Target, the transcriptional regulator MraZ: MSSESTIFLGSSEPRLDAKRRIQISHSWRLAAGATQFALVKWQTDTSLPPCVLGMLPPLLNDLVGKMNARPFSDPQAENVRRSLSKDAAVVELDGTGRLTLPVNLMKVTGLEPRSKVVVVGMFDRFQIWNHDVYHQGVSVKDDEAYPEAIKLF

Starting minibinder: DEKEILIEKIIEVLKKVIEKTDDEDDKENLNDALESFEDVVRSGKLTVKFLKDFFDHIEDKLEENEKFKKDQKEFRKIVKELLKVIKEEENQ

The predicted pose of the binder on its target:
């Protein structure tokens, strides 16, 4: 099966404008082959604030599929579903590739209009971080993790 | 034709602005917007909707720095003319 999967590589530090928009690079837009992105609040390290996780809608379907495999009566699964869905959105890029972040998603991830953010490619998805959180927390942990991670190859 | 002349003028204005832009992130943003414009022209997908998005995008960037005041005035004039041409095409 051909998996011409979307690959988001590299990082950039664009500025959110007054209307909560950031530029998604032309190369990322070409790689995506799509103009819609699913955005969710994402947190895997509770010592850090959450980030925005961006992906194409099919990948969100895969994520939801994992939650749907659990019983409806599972309280933890229900809490996760509610938490993820509450701030999630599917957004359309404008003609020049600007992505508008929902107000509630910005609030819970500490993103502010007119401020710089860090946009990080994660191969099949990407993250949007508060600039200070990234450089004071995320970046430090990445440097600490790399020596162990290289052993996976 | 008039459409092609206006398109070339927009590209010239943006290239001048990009050359005068000091901030590397702003320069990359403007280059990206220019690439988007060129792609749309090349593919024949230059619509009123795209022009309005493009105009808003470039205006936001030009408003940030007083040194672009003349370029902004020139850009507005050219885009308004091109918008008229494209609106007429869409109404046919």
């Amino acid at each position: 099966m051909s998996s011409e999967s979307t690959i988001f590589l590299g990082s950039s530090e664009p500025r959110l404008d007054a209307k909560r928009r950031i530029q998604i690079s032309h190369s990322w837009r070409l790689a995506a082959g799509a103009t819609q992105f699913a955005l969710v609040k994402w947190q895997t390290d509770t010592s850090l604030p959450p980030c925005v996780l961006g992906m194409l809608p099919p990948l969100l379907n895969d994520l939801v599929g994992k939650m749907n495999a659990r019983p409806f009566s599972d309280p933890q699964a229900e809490n996760v579903r509610r938490s993820l869905s509450k701030d999630a959105a599917v957004v359309e890029l404008d003609g020049t590739g600007r992505l508008t972040l929902p107000v509630n998603l910005m609030k819970v991830t500490g993103l502010e209009p007119r401020s710089k953010v860090v946009v990080v490619g994660m191969f099949d998805r990407f993250q949007i971080w508060n600039h200070d959180v990234y450089h004071q927390g995320v970046s430090v942990k990445d440097d600490e993790a790399y020596p162990e991670a290289i052993k996976l190859f | 034709d008039e459409k092609e002349i206006l398109i070339e003028k927009i590209i010239e204005v943006l290239k001048k602005v990009i050359e005068k832009t000091d901030d590397e992130d702003d320069k990359e943003n403007l280059n990206d917007a220019l690439e988007s414009f060129e792609d749309v022209v090349r593919s024949g997908k230059l619509t009123v909707k795209f022009l309005k998005d493009f105009f808003d995008h470039i205006e936001d960037k030009l408003e940030e720095n007083e040194k672009f005041k003349k370029d902004q005035k020139e850009f507005r004039k050219i885009v308004k003319e091109l918008l008229k041409v494209i609106k007429e095409e869409e109404n046919q």

Every structure and effect on binding described here comes from computation, not experiment.

## Step 1: D32Q and F54N

Q: Binder Asp32, in helix 2, contacts target Gln23, Ser25 and His26 and forms a salt bridge with Arg29. Binder Phe54, in helix 3, rests against target Thr96. Does the D32Q/F54N variant enhance binding?

A: No, predicted binding falls sharply, so the starting design remains the parent sequence. The variant cannot be placed reliably on the target, leaving its contacts unknown. Losing the charge, the aromatic ring or both may be responsible.

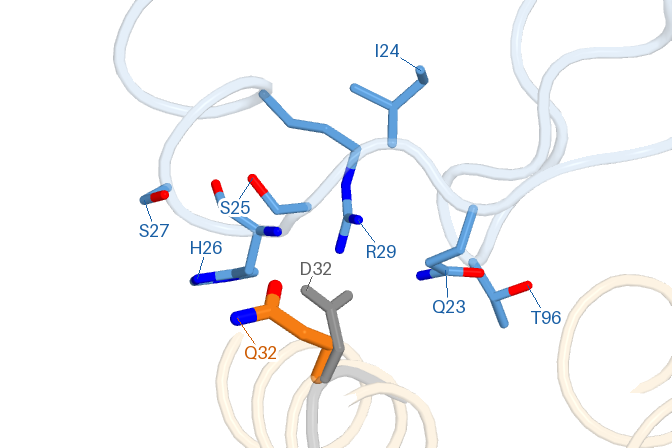
D32Q overlaid on the parent's pose near target Gln23, His26 and Arg29, with the old side chain gray, the new one orange and target residues blue. In every panel, a dashed line is a polar contact in that particular model; a bond that most other predictions lack is treated as absent in the text.

## Step 2: E35L

Q: Binder Glu35, in helix 2, lies against target His26 and hydrogen-bonds to it. Could E35L weaken the interaction?

A: Unlikely; it is predicted to strengthen it, and joins the parent sequence. Leucine gives up the hydrogen bond but stays against His26, suggesting that nonpolar contact with the ring is worth more here.

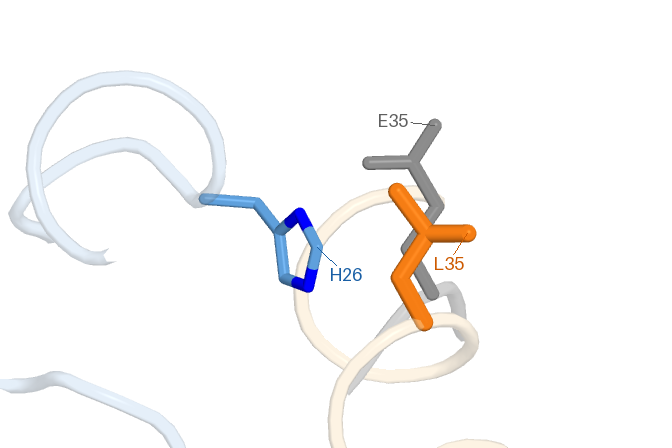
E35L beside target His26.

## Step 3: L35M and F50L

Q: Binder Leu35 touches target His26, while binder Phe50, in helix 3, covers target Gly95 and Thr96. What's the verdict on L35M with F50L?

A: Unfavorable: much weaker predicted binding, and neither is kept. Methionine still meets His26, but the new leucine only grazes Gly95. A broad ring probably covers the exposed glycine backbone better, although neither mutation is tested alone.

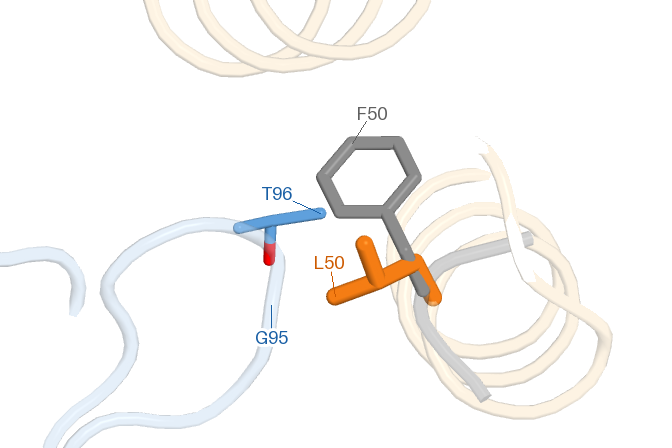
F50L beside target Gly95 and Thr96.

## Step 4: F54Y

Q: Binder Phe54 sits against target Thr96. What does F54Y do to the strength of the complex?

A: It greatly weakens the modelled complex and is dropped. Tyrosine still touches Thr96, and salt bridges form elsewhere, but binder Leu35 and Asp39 lose their hold on target His26. The added hydroxyl may shift how the binder sits; the local contact alone does not explain the loss.

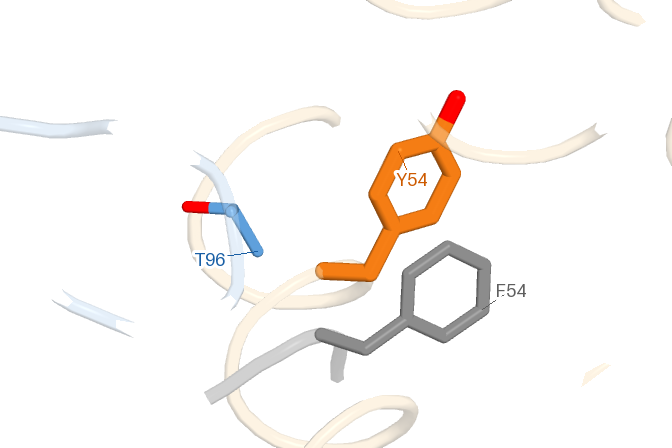
F54Y beside target Thr96.

## Step 5: D53E and H57N

Q: In helix 3, binder Asp53 lies against target Asp94, a like charge, and hydrogen-bonds to Gly95 and Arg98. Binder His57 hydrogen-bonds to target Thr96 and touches Arg98. Which way do D53E and H57N shift affinity?

A: Upward; predicted affinity rises, and both enter the parent sequence. Binder Glu53 keeps the hydrogen bonds and remains near the like charge. Binder Asn57 now bonds to target Gln23 as well as Thr96, while binder Asp23 and Asp26 gain salt bridges to target Lys116 and Arg15, respectively. An amide linking two polar side chains plausibly helps, but the credit cannot be divided.

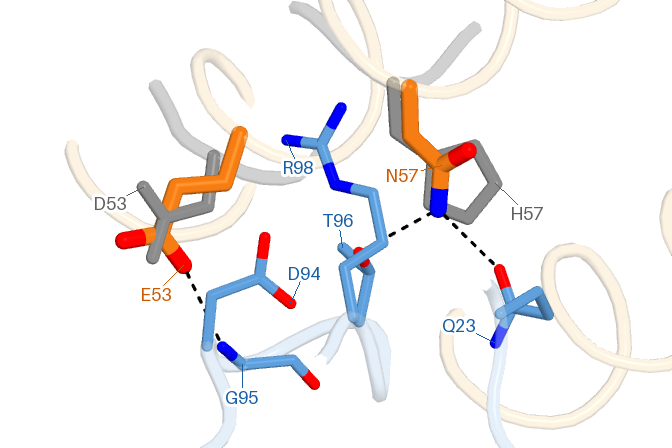
D53E and H57N among target Gln23, Asp94, Gly95, Thr96 and Arg98.

## Step 6: N29T and A33V

Q: In helix 2, binder Asn29 contacts target Pro14 and Gln23, and binder Ala33 just reaches the same glutamine. Is binding impaired by N29T with A33V?

A: Not at all; predicted binding is enhanced, and both are carried forward. Threonine retains the old contacts, and valine settles against Gln23. Binder Asp32 regains packing against target His26, while binder Phe54 eases away from target Thr96. Together, the small branched side chains may fit this surface more closely.

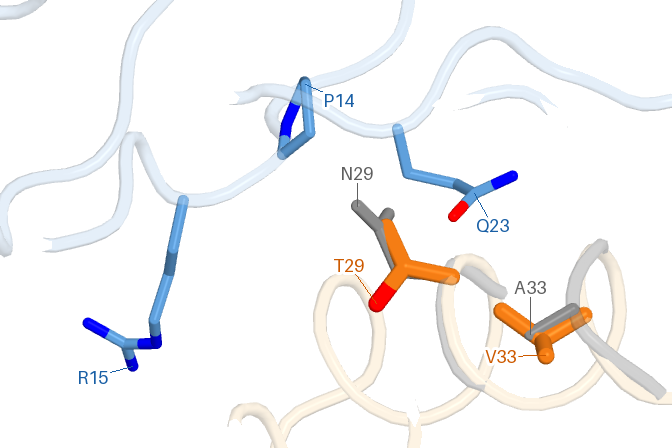
N29T and A33V near target Pro14, Arg15 and Gln23.

## Step 7: L35F and K61D

Q: Binder Leu35 meets target His26, and binder Lys61, in helix 3, hydrogen-bonds to target Gln23. Does the L35F/K61D variant enhance binding?

A: No, it reduces predicted binding and is set aside. Phenylalanine still contacts His26. Aspartate trades Gln23 for a salt bridge with target Arg98, but also approaches target Asp17. That repulsion, along with several contacts lost from helix 2, may outweigh the new bridge.

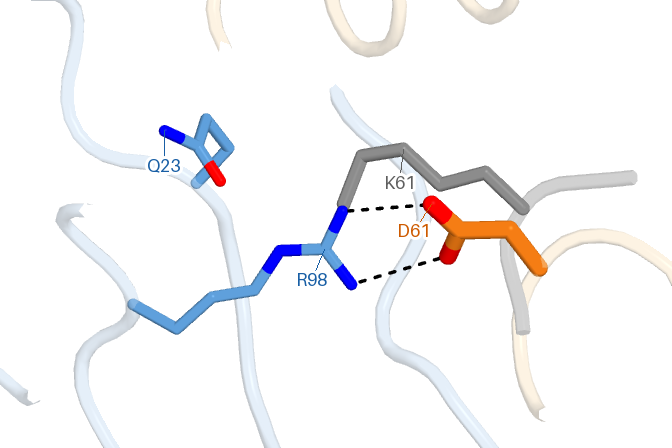
K61D near target Gln23 and Arg98.

## Step 8: D25E and D56W

Q: Binder Asp25, in helix 2, touches target Glu13 and pairs with Lys116. Binder Asp56, in helix 3, forms salt bridges with target Arg21 and Arg98. Could D25E with D56W weaken the interaction?

A: Yes, it is predicted to, so the parent sequence stands. Glutamate loses Lys116, and tryptophan only brushes Arg98. Binder Asp60 takes over both arginines, apparently without making up for the losses.

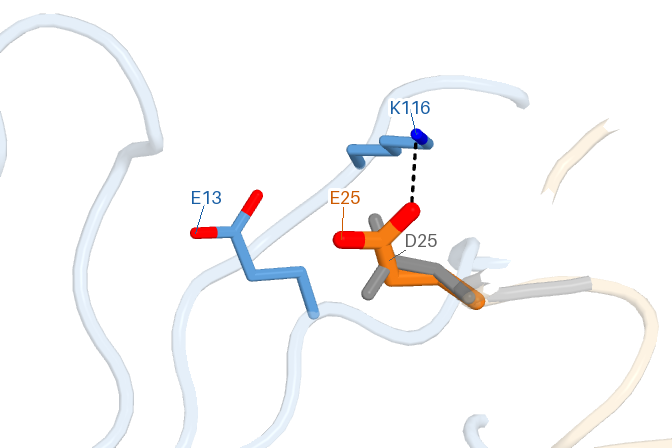
D25E near target Glu13 and Lys116.

## Step 9: E53W and K61R

Q: Binder Glu53 hydrogen-bonds to the backbone of target Gly95, and binder Lys61 both bonds to and lies along target Gln23. What's the verdict on E53W with K61R?

A: Unfavorable: weaker computed binding, and neither is retained. Tryptophan rests on target Asp94 and Gly95, removing a like-charge pairing but also the Gly95 hydrogen bond. Arginine keeps the bond to Gln23 without the packing. Either loss could matter, as could the added bulk.

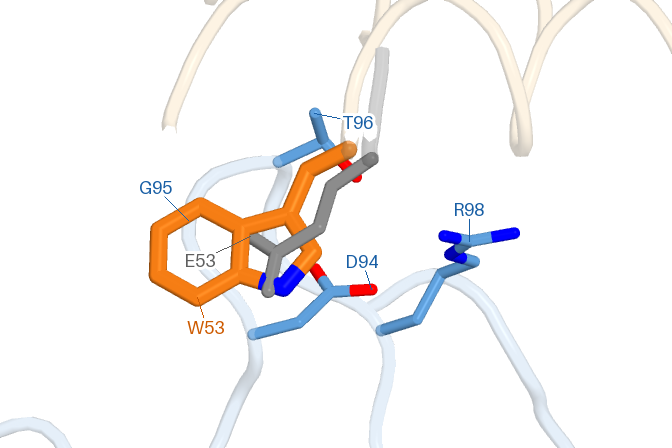
E53W near target Asp94, Gly95, Thr96 and Arg98.

## Step 10: T29V and E53D

Q: Binder Thr29 touches target Pro14 and Gln23, while binder Glu53 meets target Asp94, Gly95 and Arg98. What do T29V and E53D do to the strength of the complex?

A: They weaken it in the model and are discarded. Both new residues keep the same partners, so the direct contacts offer no clear explanation. Small shifts may contribute, since binder Asp39 loses its hydrogen bond to target His26 and other helix 2 packing loosens.

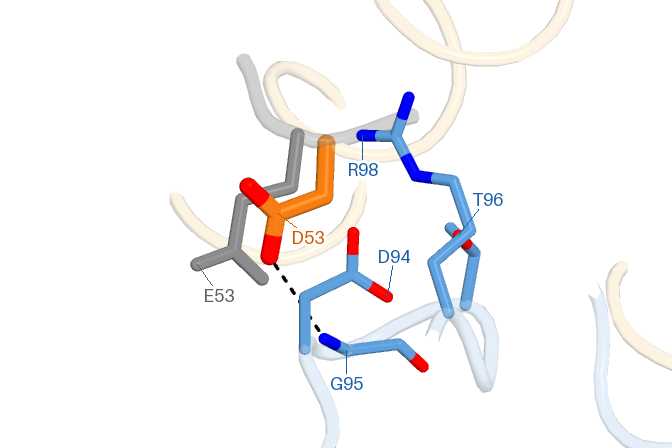
E53D near target Asp94, Gly95, Thr96 and Arg98.

## Step 11: D56S and N57E

Q: Binder Asp56 pairs with target Arg21 and Arg98, and binder Asn57 links target Gln23 and Thr96. In which direction do D56S and N57E move affinity?

A: Downward; predicted affinity drops steeply, and the parent sequence is unchanged. Serine makes no lasting contact. Glutamate pairs with Arg98 but loses the amide's hydrogen bonds and sits near target Asp17. Moving the negative charge along by one position seems a poor substitute for the earlier arrangement.

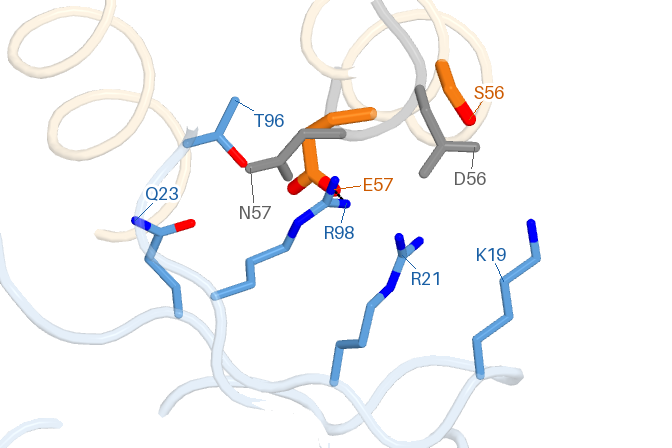
D56S and N57E among target Lys19, Arg21, Gln23, Thr96 and Arg98.

## Step 12: E63I

Q: Binder Glu63 lies in a loop and has no persistent contact with the target. Is binding impaired by E63I?

A: No, predicted binding is about the same, and the mutation is not adopted. Isoleucine only skims target Arg114, so this position is probably too peripheral to matter much.

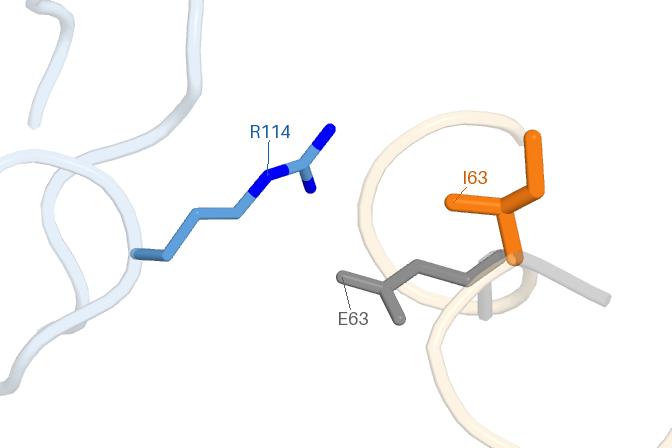
E63I near target Arg114.

## Step 13: D26V and F54Y

Q: Binder Asp26, in helix 2, forms a salt bridge with target Arg15, and binder Phe54 now only grazes target Thr96. Does the D26V/F54Y variant enhance binding?

A: No, computed binding is reduced, and both are dropped. Valine has no steady partner, tyrosine scarcely reaches Thr96, and binder Asp23 loses its salt bridges too. Lost charge pairing is a plausible cause, but F54Y was unfavorable alone in an earlier parent and may contribute.

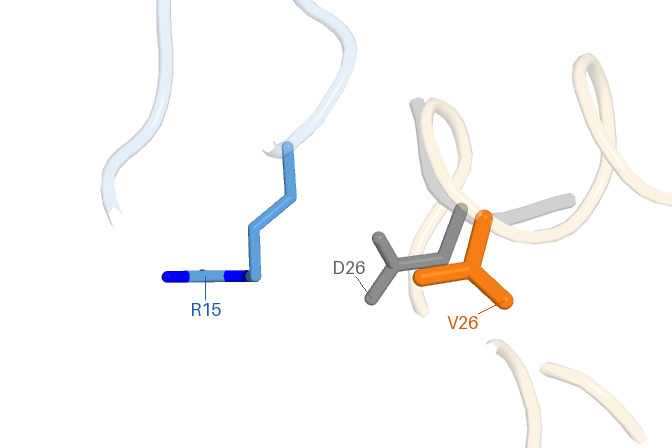
D26V near target Arg15.

## Step 14: D23E and D56Y

Q: Binder Asp23, in a loop, pairs with target Arg15 and Lys116, as binder Asp56 does with target Arg21 and Arg98. Could D23E with D56Y weaken the interaction?

A: Yes, weaker binding is expected, and neither is kept. Both positions exchange salt bridges for glancing contacts, although binder Asp60 again picks up target Arg21 and Arg98. Glutamate preserves the charge at position 23 yet loses the bridges, suggesting that length matters too.

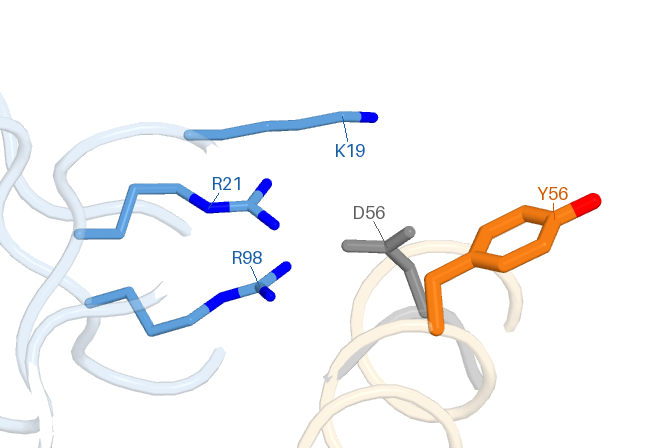
D56Y near target Lys19, Arg21 and Arg98.

## Step 15: V33I

Q: Binder Val33 rests against target Gln23. What's the verdict on V33I?

A: Indifferent: no real change in predicted binding, so valine stays. Isoleucine also contacts Gln23, while binder Thr29 and Asp32 each lose some packing. The extra carbon appears to be tolerated without net benefit.

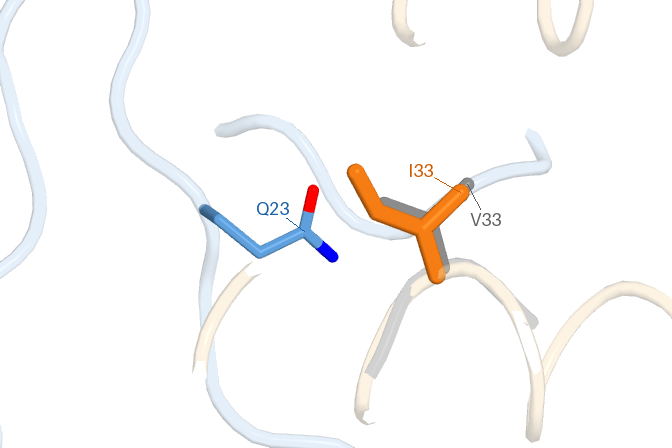
V33I beside target Gln23.

## Step 16: N57W and K61Y

Q: Binder Asn57 hydrogen-bonds to target Gln23 and Thr96, and binder Lys61 bonds to the same glutamine. What do N57W and K61Y do to the strength of the complex?

A: They weaken the predicted complex severely and are not carried forward. Tryptophan touches only target Arg98, and tyrosine finds no stable partner. The large rings probably cannot reproduce the hydrogen-bond geometry around Gln23.

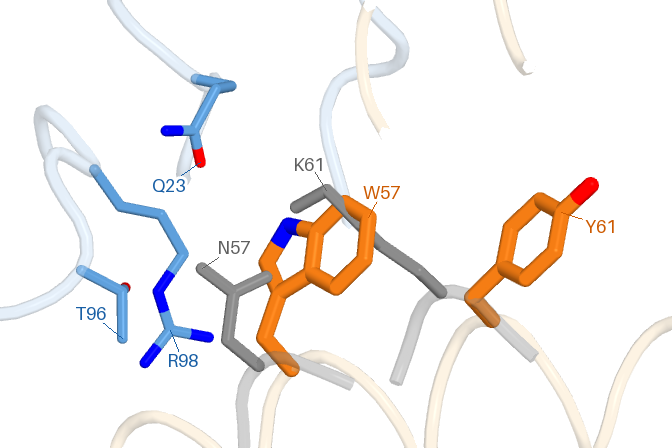
N57W and K61Y near target Gln23, Thr96 and Arg98.

## The resulting design

The best design carries N29T, A33V, E35L, D53E and H57N. It is predicted to bind far better than the starting design, with a confidently modelled interface.

Final sequence: DEKEILIEKIIEVLKKVIEKTDDEDDKETLNDVLLSFEDVVRSGKLTVKFLKEFFDNIEDKLEENEKFKKDQKEFRKIVKELLKVIKEEENQ

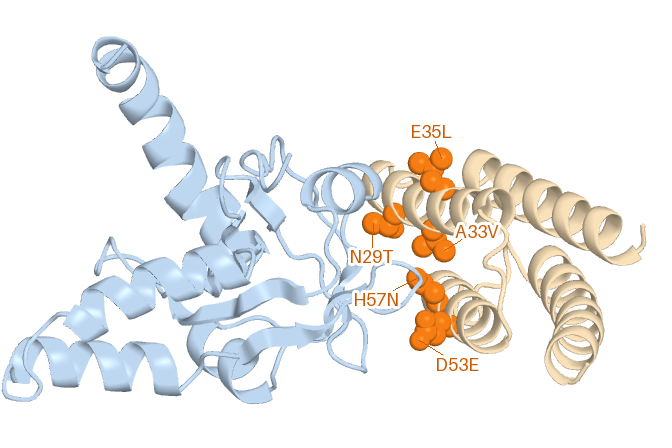
The final complex, with the target pale blue, the binder pale orange and the mutated side chains as orange spheres.

## What MraZ wants from a binder

Binder helices 2 and 3 carry most of the interface. Because most mutations came in pairs, preferences at single positions are largely inferred.

Along helix 2, the predictions favor modest side chains that fit closely: binder Thr29 against target Pro14 and Gln23, valine or isoleucine at 33 against that glutamine, and binder Leu35 against target His26. Binder Asp32, Ser36 and Asp39 add hydrogen bonds around target His26 and Arg29.

Along helix 3, they favor binder Phe50 over target Gly95 and Thr96, binder Glu53 bonding to the target backbone, and binder Asn57 and Lys61 as hydrogen-bond partners for target Gln23.

They also favor aspartates opposite the target's basic patches: binder positions 23, 25 and 26 near target Arg15 and Lys116, and position 56 at target Arg21 and Arg98. The predictions argue against replacing these aspartates, adding acids near target Asp17, putting tyrosine at binder position 54, or swapping the polar side chains of helix 3 for bulky rings.